# Minibinder variants against cytokinin riboside 5'-monophosphate phosphoribohydrolase

The target was cytokinin riboside 5'-monophosphate phosphoribohydrolase. Its binding site consisted mainly of one exposed helix face and the neighboring loops.

Target sequence: MERSDLMIKSLAVYCGAHLGNDPIYQARAAAFGKKMAQNGIELIYGGGKYGTMGVIANAVLDNGGKVHGIITRQLYERQTALDRVEDLKIVSNMDVRKDLMMDLADGLVTLPGGIGTLEEISEAFSWMSLGNNAKPTALYNVNGFYDPLRNMLRRMHDTGFLEQSYLDAIHFAHSFDDLMKFMNHYHAPARRQYR

Starting binder, 80 residues: NLEEAERKLKKDKKRFIDTGIQIVELQDLLIAYELEDPGPLTDEEAAEVEKQLKILYKQLLIAYAIYRAAKAEFERRRRQ

Modelled complex:
Amino acid sequence: MERSDLMIKSLAVYCGAHLGNDPIYQARAAAFGKKMAQNGIELIYGGGKYGTMGVIANAVLDNGGKVHGIITRQLYERQTALDRVEDLKIVSNMDVRKDLMMDLADGLVTLPGGIGTLEEISEAFSWMSLGNNAKPTALYNVNGFYDPLRNMLRRMHDTGFLEQSYLDAIHFAHSFDDLMKFMNHYHAPARRQYR
Amino acid sequence: NLEEAERKLKKDKKRFIDTGIQIVELQDLLIAYELEDPGPLTDEEAAEVEKQLKILYKQLLIAYAIYRAAKAEFERRRRQ
Repeated sequence: MERSDLMIKSLAVYCGAHLGNDPIYQARAAAFGKKMAQNGIELIYGGGKYGTMGVIANAVLDNGGKVHGIITRQLYERQTALDRVEDLKIVSNMDVRKDLMMDLADGLVTLPGGIGTLEEISEAFSWMSLGNNAKPTALYNVNGFYDPLRNMLRRMHDTGFLEQSYLDAIHFAHSFDDLMKFMNHYHAPARRQYR
Repeated sequence: NLEEAERKLKKDKKRFIDTGIQIVELQDLLIAYELEDPGPLTDEEAAEVEKQLKILYKQLLIAYAIYRAAKAEFERRRRQ
């Protein structure tokens, strides 16, 4: 492992409040969390106990890793927080939650999820093009889950709505090791110079 | 009793998760075989991994069903 591989010490993980319809999604989330713990990478996540959110957080904790939860007051008051999380930050709204998750993390990763997960990763990618997100940002492409999104981004590029440099900057990872290789060698694209 | 149901739930969950981890490790080897030159596997080894993944996925589905049943039984007893 190169010395640069030791600079990623935390990942913000966007993932769903549902489990999906194939147990492989749960298995992949659990394996990812175990790998994070084994590599000393701290989890920063939405604080919830349900869905793949709960799966990855429990996997990190079960394997001796550290978990940092960031949850909105509304969601906390609805009793959705994972009780095992010792470091739980309660914030006023979803925008503050997303900002704090990005600020605390060395890299940003999304697992398969629903529309809220898609919103979170799309915002991170949009901020990259504006120069507001310098963190490596990747999608964990479990069983091709994000292939349709990759195709949409390619279409945006092919039709002149997305520059190649930004298309190249986002990574569709096929494994934990592939994701970490990307994260550890990342260079943010130049700030957009035109509209 | 409730304690027995909880122990079974923990055991069945672990078996499900461990089977899933085995699948992930083998899938990653196949991806490396496809993308790297030289890769970690010969053609013959890759074929064997594909066969093993088929078996493990069947085992995953069984382990998941057993885990779900154990979870349902634990929840039923906990509510009593």

Binder helix 1 ran across target P23, Q26, R28, A30 and A31 and reached loop residues H174 and S175. Helix 2 covered target D22, P23, I24 and Q26. All structures and outcomes were computed, with nothing measured in the lab. Each mutant was made from the baseline, meaning the best design so far, and compared with it.

## The target's alanine patch and R28

Binder I21, on helix 1, rested against target A31 and received the substitution I21F. The predicted effect on binding was favorable, and this mutant became the baseline. F21 contacted target A30, A31 and K34, while binder I17 lost its contact with A30. Alanines leave a shallow nonpolar surface, which the ring probably covered better than isoleucine had.

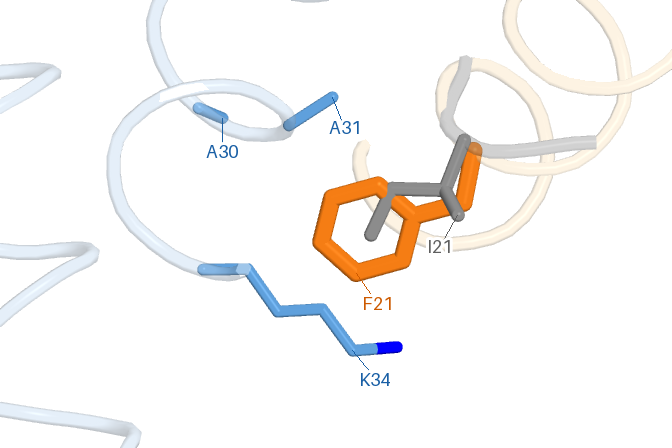
I21F beside target A30, A31 and K34, with the old side chain in gray, the new one in orange and target residues in blue. Only one of the repeated predictions is pictured each time, with dashes for its possible hydrogen bonds; the text follows the consensus of the predictions, so the two can differ.

D28A removed a binder carboxylate that formed a salt bridge with target R28 and lay against S175. The mutant's predicted affinity decreased sharply. It could not be placed reliably on the target, which suggested that the aspartate helped anchor the binder.

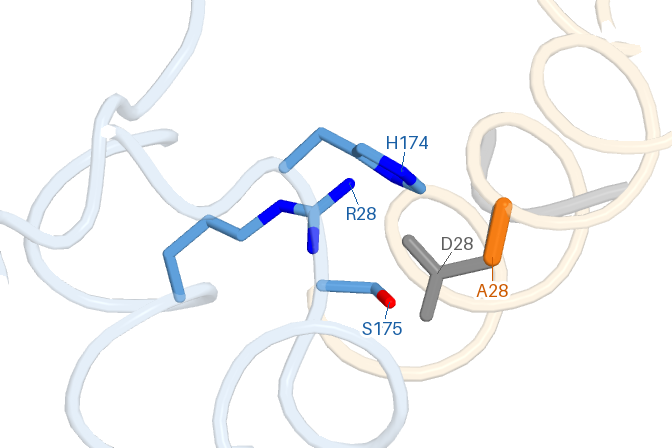
D28A laid onto the baseline pose, with target R28, H174 and S175.

## The binder's N-terminal end and helix 2

E6N changed a residue early in helix 1 that had no consistent contact with the target. In predicted binding, mutant and baseline tied, so E6 stayed. N6 also remained away from the target. A salt bridge appeared elsewhere, between binder E25 and target K35, without evident benefit.

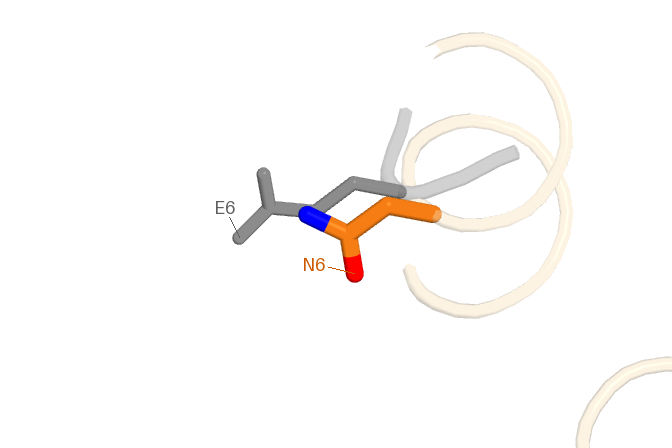
E6N, with no target residue near enough to be drawn.

On helix 2, L60I replaced a leucine that touched target P23 in the baseline. Binding was expected to stay level, and the substitution was not kept. I60 still met P23, and binder V24 gained contact with target A27. The two equally sized side chains apparently did much the same job.

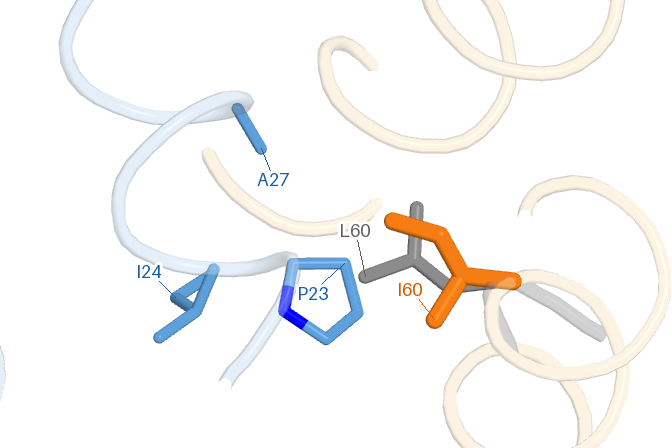
L60I with target P23, I24 and A27.

## Helix 1, from the target helix to the H174 loop

Binder G20, which only grazed target A27, was changed in G20K. The computed effect on binding was strongly unfavorable, and no dependable binding arrangement emerged. Glycine probably let the helices approach closely, leaving too little room for lysine.

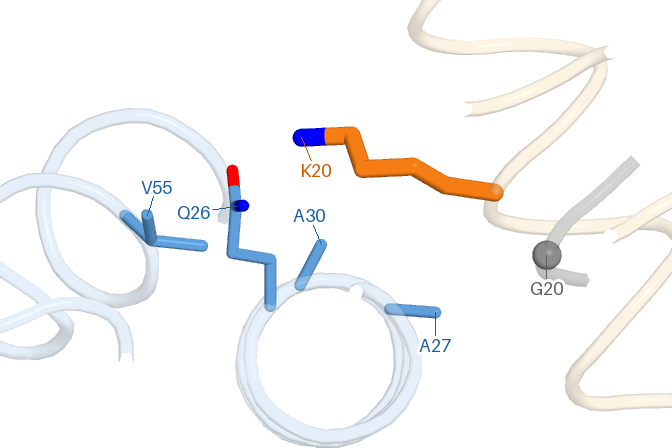
G20K with target Q26, A27, A30 and V55.

D28N put an amide in place of the binder carboxylate that paired with target R28 beside S175. Predicted affinity fell steeply. N28 made only marginal contact with target R28, H174 and S175. Because asparagine keeps roughly the shape of aspartate, this result and D28A together pointed to the negative charge as the important feature.

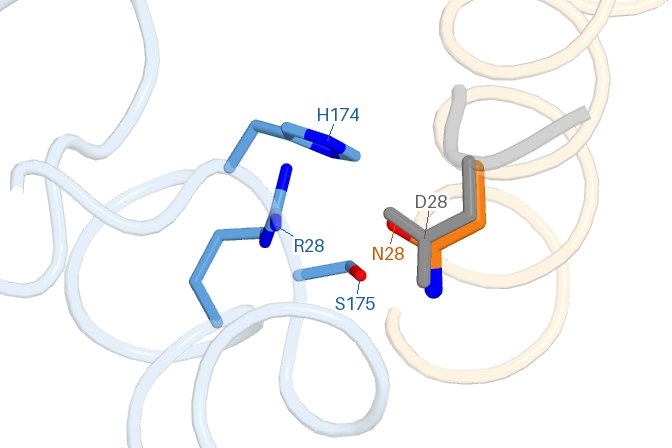
D28N with target R28, H174 and S175.

I31Q made a polar residue of the binder isoleucine lying against target H174. The binding prediction gave neither design the advantage, and I31 was retained. Q31 kept the H174 contact, so this edge of the interface seemed to accept either a polar or a nonpolar side chain.

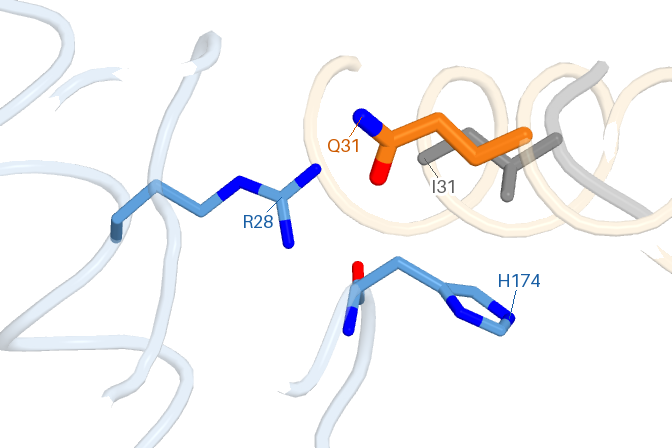
I31Q with target R28 and H174.

## Around target I24 and A27

L60F introduced a ring where binder L60 met target P23. Binding was expected to increase, and the substitution joined I21F in the baseline. F60 reached target P23, I24 and A27. Binder V24 also gained contact with A27, while binder Y64 no longer rested on target Q26. Phenylalanine likely spanned more of this nonpolar patch than leucine or isoleucine could.

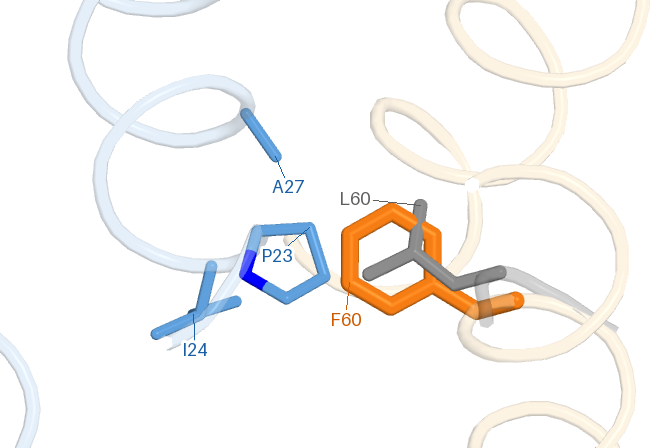
L60F with target P23, I24 and A27.

I23P altered a helix 1 residue that just brushed target I24. Its predicted effect on binding was highly unfavorable, and the binder's placement became uncertain. Losing so light a contact hardly explained this. Proline lacks the backbone NH needed for helical hydrogen bonding and probably distorted the helix that carried most of the interface.

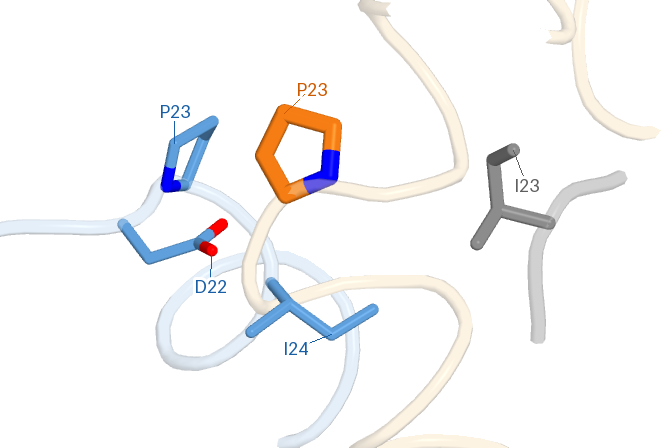
I23P superimposed on the baseline pose, with target D22, P23 and I24.

V24K placed a long, charged side chain where binder V24 nestled among target A27, R28 and A31. Modelled affinity decreased greatly. The binder took a different pose, with K24 against target G20 and N21. Lysine was probably too long for the original space, and its charge may have been repelled by R28.

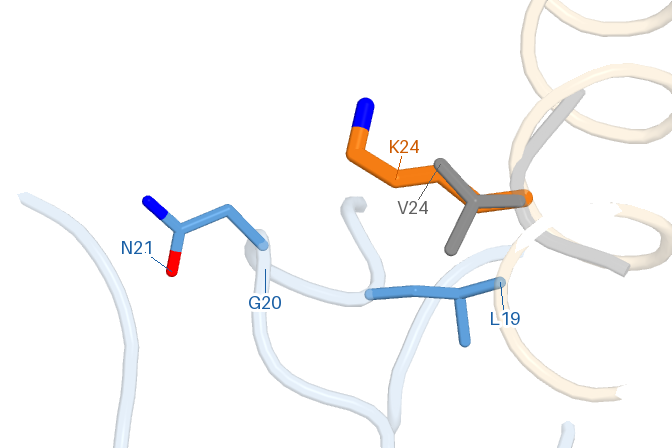
V24K with target L19, G20 and N21, the baseline binder laid onto the mutant's pose.

## The rim near target V55 and D22

K13Y replaced a helix 1 lysine that had no lasting target contact. In predicted binding the advantage went to the mutant, which became the baseline. Y13 lightly touched target V55, and binder I17 regained its contact with target A30. The tyrosine may have helped seat this end of the helix, although such small contact changes did not fully explain the gain.

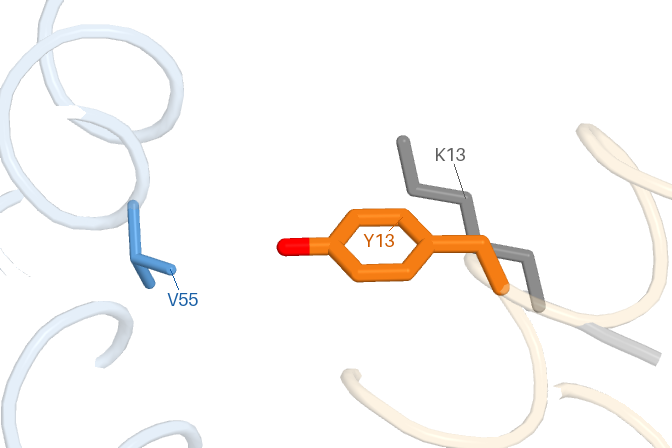
K13Y with target V55.

Y57R changed the helix 2 tyrosine that hydrogen-bonded to target D22. Binding was expected to remain about the same, and Y57 stayed. Despite its complementary charge, R57 formed no stable contact with D22 or any other target residue. The original hydrogen bond therefore seemed to contribute little.

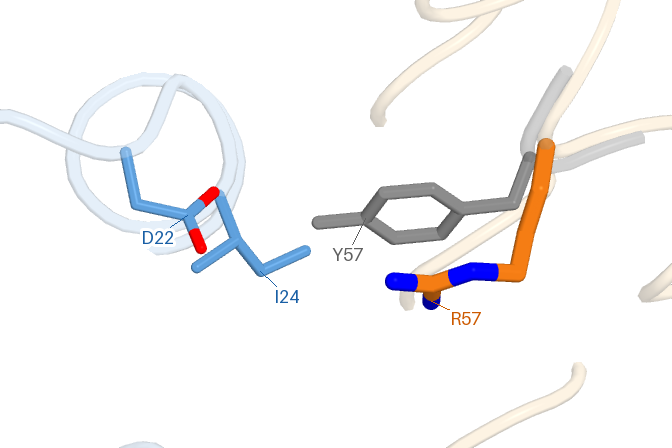
Y57R with target D22 and I24.

## The center of the site

V24W put the largest aromatic side chain at the binder position facing target A27, R28 and A31. The predicted effect on binding was very unfavorable, and no well-defined complex resulted. Together with V24K, this suggested a tight space that excluded large residues whether charged or not.

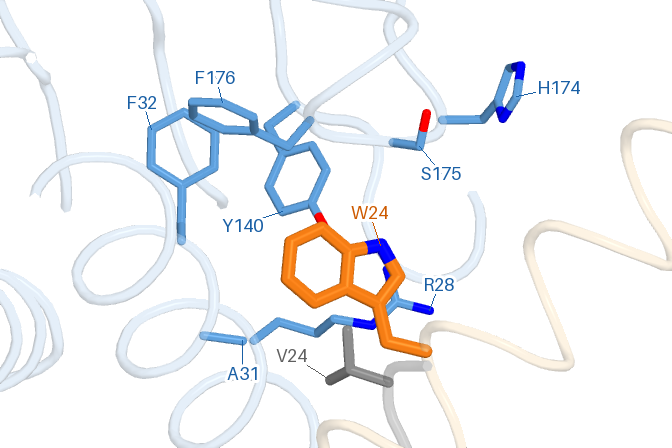
V24W with nearby target residues, including R28, A31, F32, Y140 and F176.

## Around target P23

Y64I exchanged a helix 2 tyrosine resting on target P23 for a branched aliphatic residue. The mutant's predicted affinity decreased. I64 still touched P23, so the contacts alone did not account for the drop. A flat aromatic face may have fitted the proline ring better.

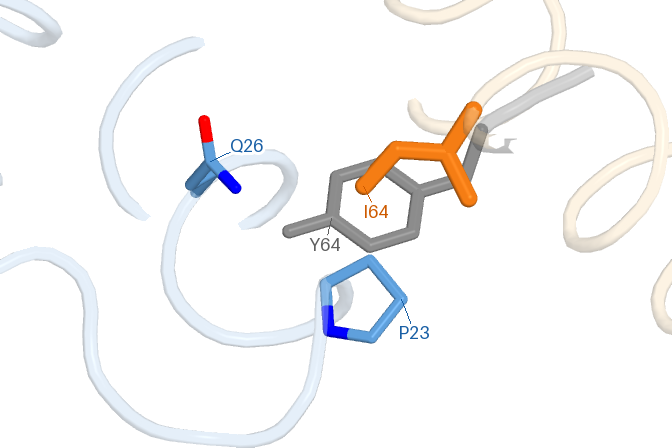
Y64I with target P23 and Q26.

F16V shortened the helix 1 residue that lay against target P23 and Q26. The advantage in computed binding went to the baseline. V16 held no persistent target contact, most likely because valine could not reach across the gap.

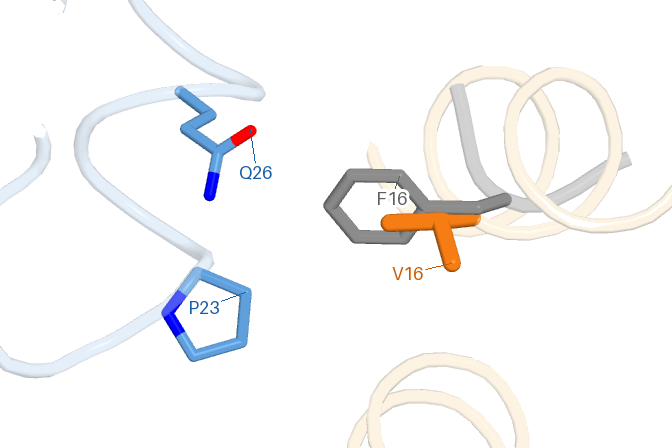
F16V with target P23 and Q26.

F60V removed the binder ring that covered target P23, I24 and A27. Binding was expected to decrease relative to the baseline. V60 made no regular contact with the target, and binder Y57 lost its hydrogen bond to target D22. Reach seemed to explain this position: valine fell short, leucine and isoleucine met P23, and phenylalanine covered the wider patch.

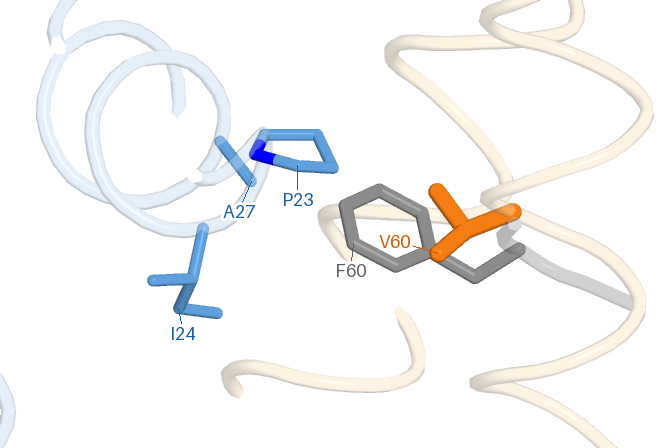
F60V with target P23, I24 and A27.

## The whole interface

The best design combined K13Y, I21F and L60F. It ranked far above the start in predicted binding, and its interface was modelled with confidence.

Final binder: NLEEAERKLKKDYKRFIDTGFQIVELQDLLIAYELEDPGPLTDEEAAEVEKQLKILYKQFLIAYAIYRAAKAEFERRRRQ

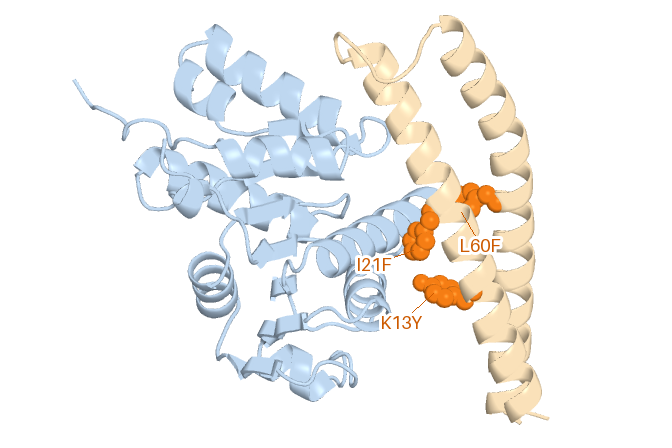
The final complex, with the target in pale blue, the binder in pale orange and the K13Y, I21F and L60F side chains as orange spheres.

The predictions favored a close-fitting center flanked by aromatic rings. At the center, they favored a negative charge at binder position 28 opposite target R28, a compact nonpolar valine at 24, and glycine over lysine at 20. On the flanks, they favored binder F21 over target A30, A31 and K34, and binder F16, F60 and Y64 around target P23. Tyrosine was also preferred at binder position 13, for less clear reasons, while positions 6, 31 and 57 each tolerated the one alternative tried.

The predictions argued against neutralizing binder D28, putting long or bulky residues at 20 or 24, introducing proline into the middle of helix 1, or trading the rings around target P23 for smaller aliphatic side chains.